Our target was a DUF4276 family protein from Bacillota, and the chain we worked with may represent just one domain of it.

The target's sequence: MSKNIYHFFVEGEGERAIINTLKTDFQCIQAGKVDVFNVIQNKLNKNILMKLKPGTIVILVFDTDKDETDILDYNLHFLKKQSNVKKVIIIPEVKNLEDELVRSCNIANVKELMKSKSNSEYKSDLAKCKNLKQVLINHHFDINSFWNQNPKGAFTKYKNDSNLIKK

The binder was a nanobody of 121 residues, which began as: QVQLVESGGGSVQAGGSLRLSCAASGVTEDLFEMGWFRQAPGKQREFVAAIILSSGRTYYADSVKGRFTITRDNAKNTMYLQMDSLKPEDTAVYYCNAATPQQVPEEDQYWGQGTQVTVSS

Here is the predicted structure of the unmutated complex.
């Protein structure tokens, strides 16, 4: 009996930091390799995917705050043709990581979470945070409120699969 | 549940044309892609063409690019494959196919029963 192999493609370093904290420190989501690869902006190719072991479950984490899905559509089509991909799990952020954090923490905006000077510094501060688990605890992070929305508009067909990886 | 029924198969001489149709019923809003696969005797089923339902963007296998055109009639939930400049190697059973974004393994997807296309030299 083999265990599942998970591989995350996430939009940015902020998502990597959050996911590493959730999978390792909280242990509240499935563990797997995390690559920063924005599937809304960049096309997957054989070189990127040939590294995946047979039977890999690919997890796509992406923002839905833009209207264009052409590259994501290509990527999903491409993944369906890869023999080493067992399943694709889709996690649309509604509409982005900032909104997900506001909804799942007791904060009005993401500057409160990191005590950042600006929204642009928030992403850097998040990625560099040494004690992100404790920051999330202090702001009452609720995994059940994180990644719990289905997107609207252009992304309506990309239903949220996050429950398949939450523990 | 999604059901797919192909029609339009038949026999033609090399260089000829055929138009396949796929009527879909039970289509849901989470359906992402429809397309065509084909299987020649003794070979694995291979991808031919696909259309993304929301955008209309199309994809083709290299072996058919420039000769085959996939289209969709939104009003009738019907997909078409126009096959021009047919070659003997296009001889196969053609299957209509549909999938949600999450249905990655072919066995999880929706399939029609197939329609035979025979191209004689």
């Amino acid at each position: 009996m083999s265990k599942n192999i998970y591989h995350f493609f996430v939009e940015g370093e902020g998502e990597r930091a959050i996911i590493n904290t959730l999978k390792t420190d909280f242990q509240c989501i499935q563990a797997g390799k995390v690559d920063v690869f924005n599937v809304i902006q960049n096309k997957l190719n054989k070189n990127i995917l040939m590294k995946l072991k047979p039977g890999t479950i690919v997890i796509l984490v992406f923002d839905t705050d833009k209207d264009e899905t052409d590259i994501l559509d290509y990527n999903l089509h491409f993944l369906k043709k890869q023999s080493n991909v067992k399943k694709v799990i889709i996690i649309p952020e509604v509409k982005n990581l900032e909104d997900e954090l506001v909804r799942s923490c007791n904060i009005a905006n993401v500057k409160e979470l990191m005590k950042s000077k600006s929204n642009s510094e928030y992403k850097s501060d998040l990625a560099k945070c040494k004690n992100l688990k404790q920051v999330l605890i202090n702001h009452h992070f609720d995994i059940n409120s994180f990644w719990n929305q289905n997107p609207k508009g252009a992304f309506t067909k990309y239903k949220n699969d996050s429950n398949l990886i939450k523990k | 549940q999604v059901q797919l029924v192909e029609s339009g198969g038949g026999s033609v001489q090399a260089g000829g044309s055929l138009r396949l149709s796929c009527a879909a019923s039970g289509v849901t809003e989470d359906l992402f892609e429809m397309g065509w696969f084909r299987q020649a005797p003794g070979k694995q089923r291979e991808f031919v063409a696909a259309i993304i339902l929301s955008s209309g963007r199309t994809y083709y296998a290299d072996s058919v690019k420039g000769r085959f055109t996939i289209t969709r009639d939104n009003a009738k939930n019907t997909m078409y494959l126009q096959m021009d400049s047919l070659k003997p190697e296009d001889t196969a059973v053609y299957y209509c196919n549909a999938a949600t974004p999450q249905q990655v393994p072919e066995e999880d997807q929706y399939w029609g029963q197939g329609t035979q296309v025979t191209v004689s030299s």

The site lay along a target helix carrying D73, Y74, L76, H77 and K80. Nearby were a strand with K87, V88 and I90, and a loop running from K157 to D161, so the surface mixed charged groups with nonpolar ones. The nanobody approached it with all three CDR loops and a little of its framework. Residues are numbered sequentially along each chain, without an antibody numbering scheme.

Every structure and binding outcome here came from a computer prediction, and none was measured. Each variant was built on the leading design at that point, which we'll call the incumbent, and compared with it.

## Variant 1: V104->L

We began in CDR3 with V104->L, which was predicted to bind much more weakly than the starting design. The binder's valine had rested against K80 and V88 of the target. With leucine, the complex could no longer be placed with confidence.

The substitution looks conservative, but shape matters. Valine branches right next to the backbone, whereas leucine branches one carbon further out and reaches further. A snug fit around valine would explain the result, although that remained an inference. We kept V104.

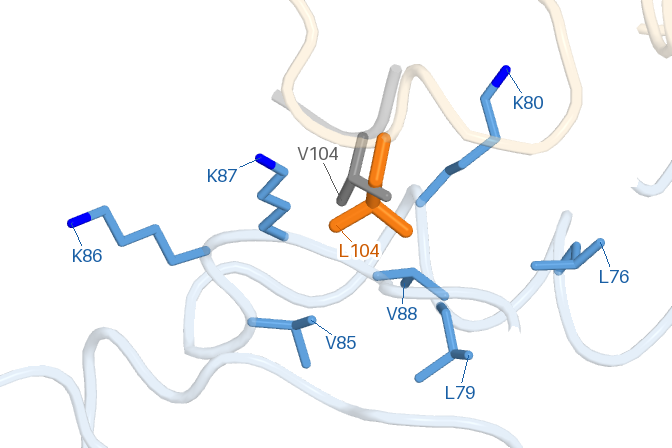
V104->L near target residues K80, V85, K87 and V88, with the old side chain in gray, the new one in orange and the target's residues in blue. Each close-up shows one of several predicted models, with close polar atoms joined by dashes; the discussion ignores those that don't recur across predictions.

## Variant 2: I52->K

In CDR2, I52->K ranked far lower than the incumbent. The isoleucine had lain against the target's D73, and the lysine variant gave no dependable binding arrangement.

You might have expected a lysine beside an aspartate to make a salt bridge. But proximity does not guarantee the right geometry, and a charged group is costly to strip of its water. This position probably needed the compact nonpolar bulk of isoleucine, which stayed.

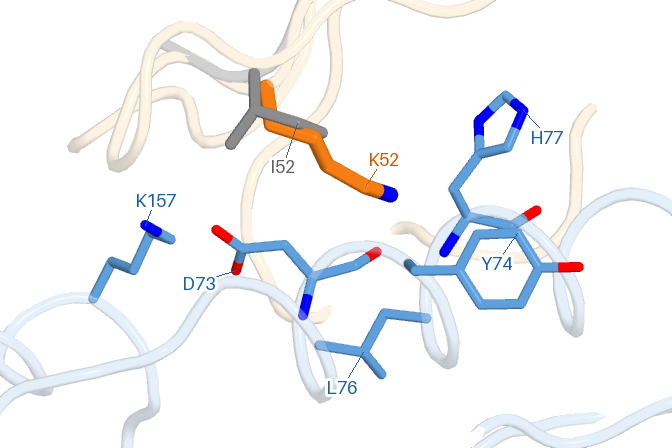
I52->K, laid onto the earlier design's pose, with target residues D73, Y74, L76 and H77.

## Variant 3: F32->K

The CDR1 substitution F32->K was expected to give a far weaker binder. The phenylalanine ring had sat among target residues D73, L76, K80, K157 and Y158, spanning the helix and the neighboring loop. With lysine, the model found no convincing way to dock the nanobody.

A thin, flexible chain cannot reproduce the broad face of a ring, and its positive charge would have arrived close to the target's own lysines. Either could have contributed, and F32 was retained.

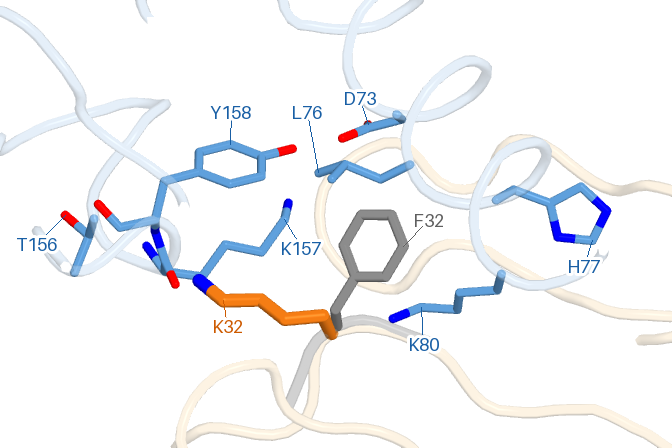
F32->K, superimposed on the earlier design's pose, among target residues D73, L76, K80, K157 and Y158.

## Variant 4: P101->E

Back in CDR3, P101->E ranked far below the incumbent. Proline had touched the target's Y158, while the glutamate variant had no trustworthy pose from which to read contacts.

The neighborhood included the target's L76 and I90, and a carboxylate is a poor partner for such greasy side chains. Placing a charge against that patch was a plausible cause of the drop. Proline stayed in the incumbent.

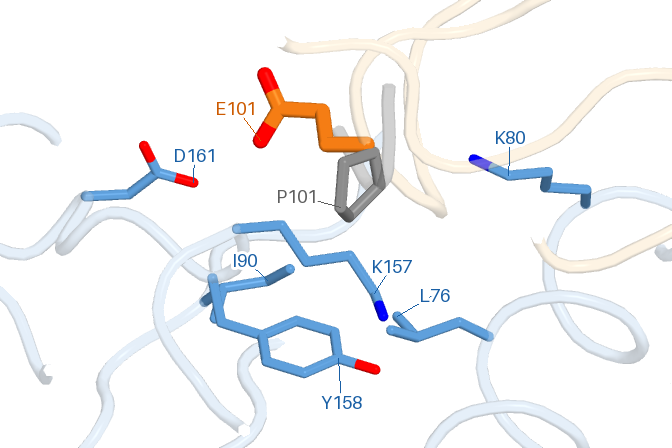
P101->E, laid onto the earlier design's pose, near target residues L76, I90, Y158 and D161.

## Variant 5: Y59->G

With Y59->G, in CDR2, predicted binding became much weaker. The binder's tyrosine had done two jobs, leaning on the target's Y74 and H77 and hydrogen bonding to the backbone of Y74. The glycine variant left the position of the binder uncertain.

Glycine has no side chain for either job, and it also makes the backbone more flexible. This variant alone could not separate those effects, and it was set aside.

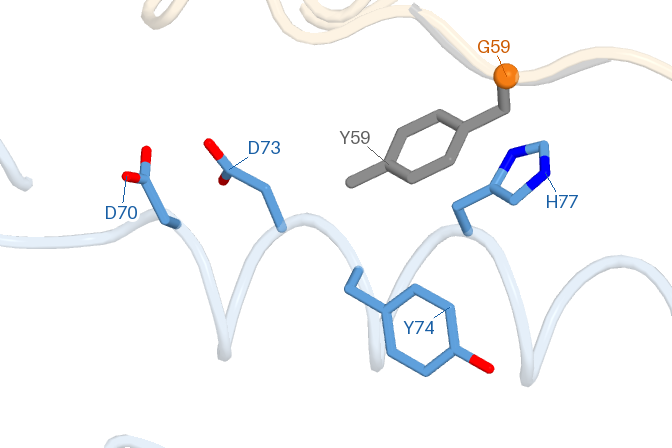
Y59->G, overlaid on the earlier design's pose, beside target residues D73, Y74 and H77.

## Variant 6: Y59->V

At the same position, Y59->V also ranked far lower. Once more, no reliable complex emerged to replace the one in which tyrosine met the target's Y74 and H77.

Valine supplied some nonpolar bulk without glycine's flexibility, and that was not enough. Together, the two variants suggested that the site needed tyrosine's reach, its ring or its hydroxyl, without telling us which mattered most. Y59 remained.

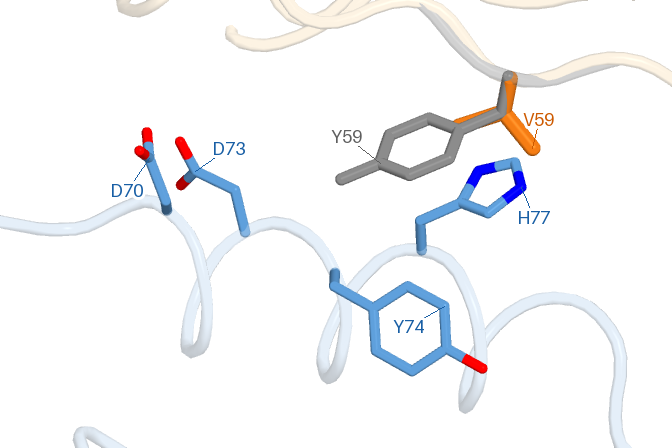
Y59->V, laid onto the earlier design's pose, with target residues D73, Y74 and H77.

## Variant 7: F32->Q

Returning to CDR1, F32->Q was predicted to bind far more weakly. The ring's contacts with the target's L76, Y158 and their neighbors gave way to a complex too uncertain to interpret.

Glutamine is neutral, so positive charge could not be the whole explanation at this position. What glutamine and lysine shared was a polar tip and the absence of an aromatic ring. The incumbent kept its phenylalanine.

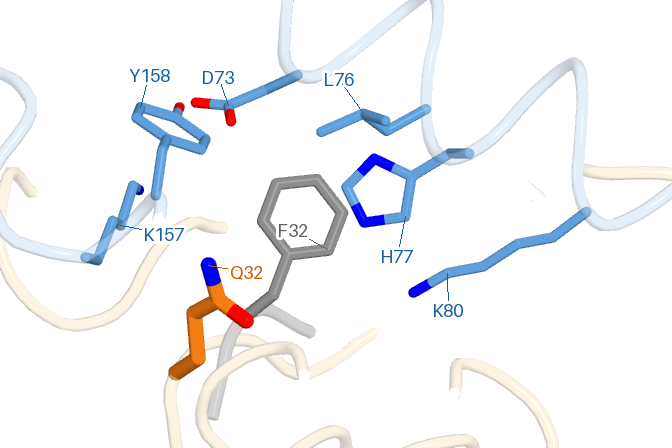
F32->Q amid target residues D73, L76, K80, K157 and Y158.

## Variant 8: T100->R

The CDR3 substitution T100->R was expected to make a weaker binder, though the drop was smaller than those we had seen so far. Threonine had only grazed the target's K80, and with arginine the docking became unreliable.

So slight a contact did little to explain the outcome. A long, positive side chain might have disturbed the loop or been unwelcome near K80, but those were guesses. We continued with T100.

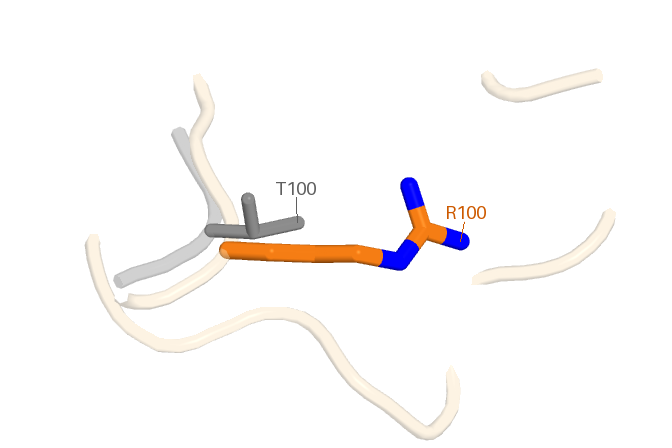
T100->R, with no target residue close enough to be drawn.

## Variant 9: F32->R

In CDR1 again, F32->R ranked far beneath the incumbent. Where phenylalanine had nestled between the target's helix and Y158, arginine produced no well-defined complex.

Arginine has a flat end that can stack on aromatic rings, and it could in principle have paired with the target's D73. Even so, it fared like lysine and glutamine. The simplest reading of all three was that this spot preferred a large nonpolar ring, so F32 stayed.

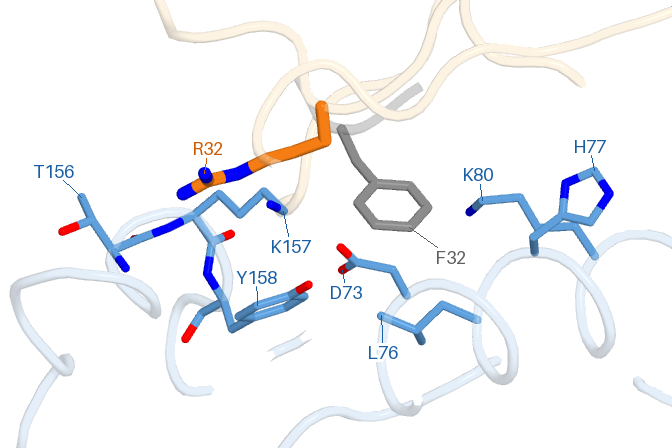
F32->R, placed on the earlier design's pose, among target residues D73, L76, K80, K157 and Y158.

## Variant 10: A99->S

Near the start of CDR3, A99->S was predicted to bind more tightly. Alanine had merely brushed the target's K80, whereas serine formed a hydrogen bond with it.

Serine is essentially alanine with a hydroxyl added, so it offered the lysine a polar partner while demanding very little extra room. That new bond was the likely source of the gain. This variant became the incumbent, and S99 was carried forward.

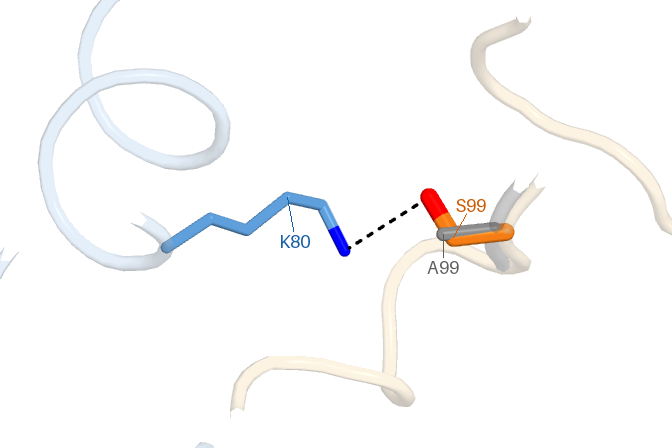
A99->S next to the target's K80.

## Variant 11: P105->R

Further along CDR3, P105->R ranked higher than the new incumbent. Proline had made only glancing contact with the target's K86. Arginine lay against that residue and hydrogen bonded to the backbone of the target's V85.

An arginine beside a lysine may sound unpromising. However, both have long carbon stems that can touch while their charges point apart, and a backbone carbonyl is a good acceptor for arginine. The added reach probably helped, and R105 joined S99 in the incumbent.

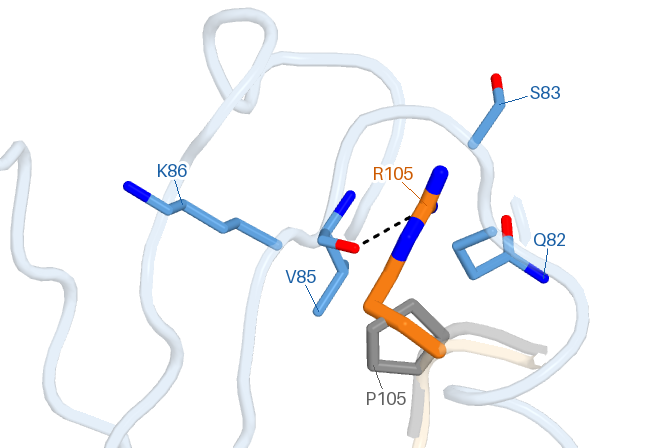
P105->R alongside target residues Q82, S83, V85 and K86.

## Variant 12: P101->I

Also in CDR3, P101->I was expected to be a much stronger binder. Proline had contacted the target's Y158, but isoleucine settled against L76 and I90 instead. A branched hydrocarbon suits that nonpolar patch, which fitted the earlier result with glutamate.

The interface adjusted elsewhere too. The binder's S54 gained a hydrogen bond to the target's Y158, S55 gained one to D73, and R57 came to rest against D70, while the binder's Q102 lost touch with I90. The benefit may therefore have combined better local packing with a better seating of CDR2. We carried I101 forward with S99 and R105.

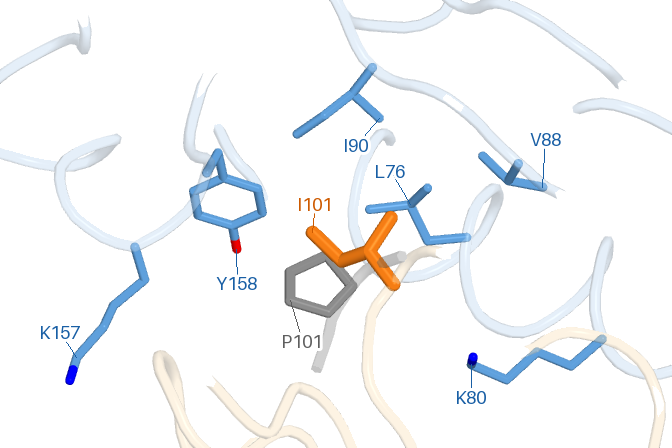
P101->I with target residues L76, V88, I90 and Y158.

## Variant 13: E33->Y

In CDR1, E33->Y was predicted to bind more weakly. Glutamate had hydrogen bonded to the target's H77 and pressed against both H77 and K80. Tyrosine still touched K80, but its hydrogen bond went to the backbone of H77.

Other contacts disappeared: the binder's F32 parted from the target's D73, and S54 and Y59 lost their hydrogen bonds to Y158 and the Y74 backbone, respectively. The bulkier ring may have nudged the nanobody out of place, and it also removed a negative charge near K80. E33 was kept.

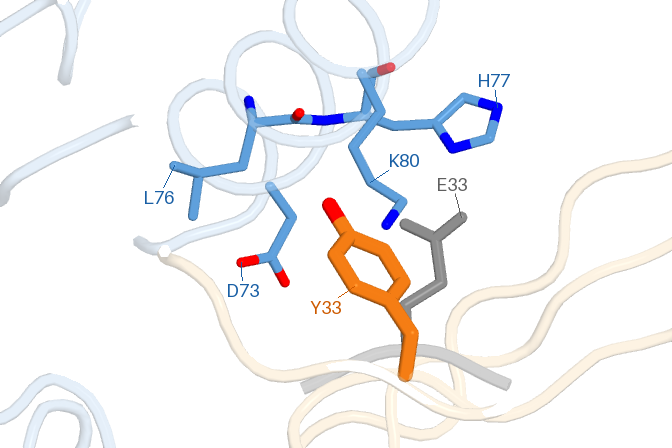
E33->Y near target residues D73, L76, H77 and K80.

## Variant 14: I101->S

Revisiting CDR3, I101->S ranked far lower than the incumbent. Isoleucine had covered the target's L76 and I90, and without it the model could not settle on a credible complex.

We had now seen four residues here. Polar serine and charged glutamate both fared poorly, nonpolar proline supported a pose, and isoleucine ranked highest. That pattern pointed to a need for a hydrophobic side chain long enough to reach the patch. I101 stayed.

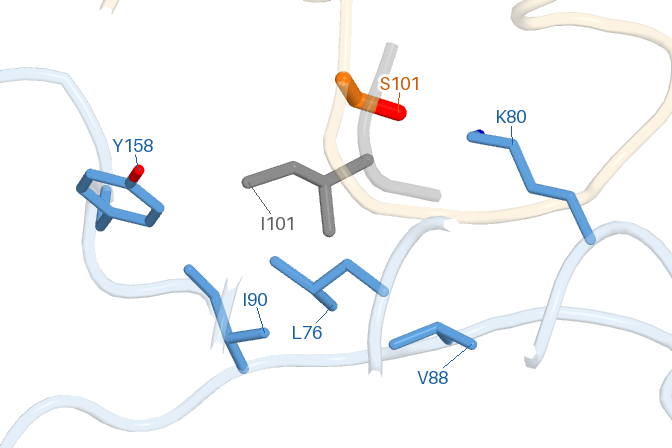
I101->S, laid onto the earlier design's pose, facing target residues L76, V88, I90 and Y158.

## Variant 15: V104->Y

The CDR3 substitution V104->Y was expected to yield a much weaker binder. In the incumbent, valine fitted among the target's K80, V85, K87 and V88. Tyrosine held on to K87 and V88 and added a hydrogen bond to the V88 backbone, but lost K80 and V85.

The rest of the binder shifted as well. Its S54 traded a hydrogen bond with the target's Y158 for one with K157, R57 formed a salt bridge with D70, and I101 touched K157. Meanwhile F32 lost the target's Y158, and E33 lost K80. Notice that the new polar bonds did not rescue the design. As with leucine, the likely problem was too much side chain for the space, and V104 remained.

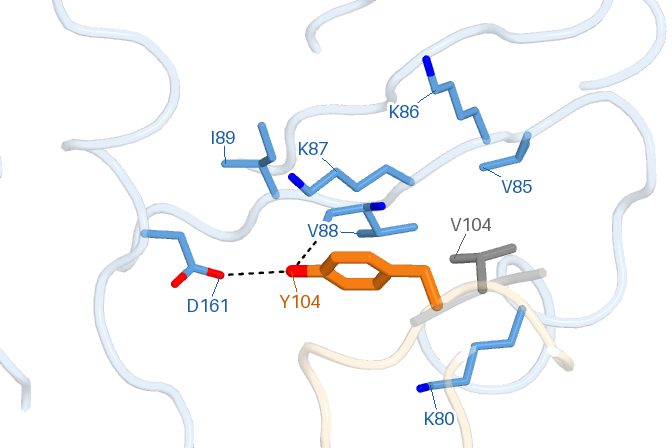
V104->Y among target residues K80, V85, K87 and V88.

## Variant 16: D30->S

In CDR1, D30->S ranked about level with the incumbent. Aspartate had touched the target's K159, while serine made no consistent contact with the target.

Opposite charges lying side by side can look important, but this contact apparently contributed little, perhaps because water solvated both groups well. With no clear gain, the incumbent kept D30.

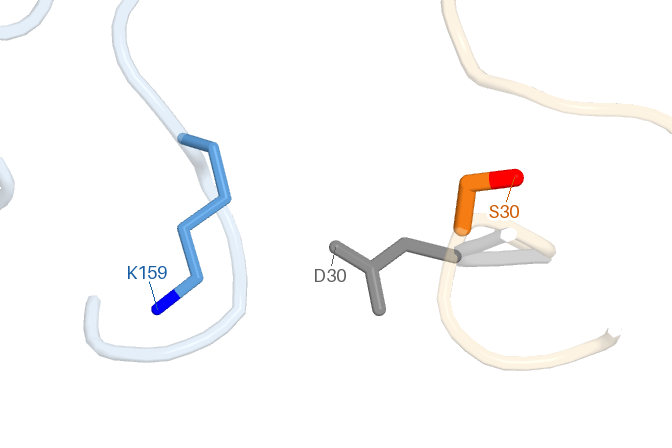
D30->S beside the target's K159.

## The design and its target

The best design overall was variant 12, which carried A99->S/P101->I/P105->R, all in CDR3. It was predicted to bind much more tightly than the starting nanobody, and its interface was modelled with confidence.

Its sequence: QVQLVESGGGSVQAGGSLRLSCAASGVTEDLFEMGWFRQAPGKQREFVAAIILSSGRTYYADSVKGRFTITRDNAKNTMYLQMDSLKPEDTAVYYCNASTIQQVREEDQYWGQGTQVTVSS

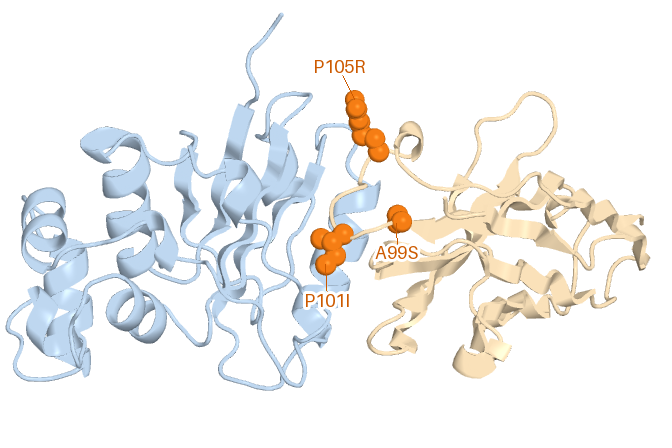
The whole final complex, with the target in pale blue, the binder in pale orange and the side chains that differ from the start as orange spheres.

So what did this target want from a binder? The predictions favored nonpolar side chains of the right shape at the heart of the interface. The binder's F32 set a ring against the target's L76 and Y158, I101 covered L76 and I90, I52 lay against D73, and the compact V104 fitted between K80 and V88. Its Y59 supplied both a ring and a hydrogen bond at the target's Y74 and H77.

Around those positions, the predictions favored well-placed polar groups: the binder's E33 at the target's H77, the small S99 at K80, and the long R105 by V85 and K86. The binder's S54, S55, R57 and Q102 also made polar contacts, though none was tested by substitution, and its position 30 was indifferent to aspartate or serine.

The changes to avoid, according to these predictions, were polar or charged residues at binder positions 32 and 101, lysine at 52, small residues at 59, larger ones at 33 and 104, and arginine at 100. A nearby opposite charge or an extra hydrogen bond was not enough when the side chain did not fit its surroundings.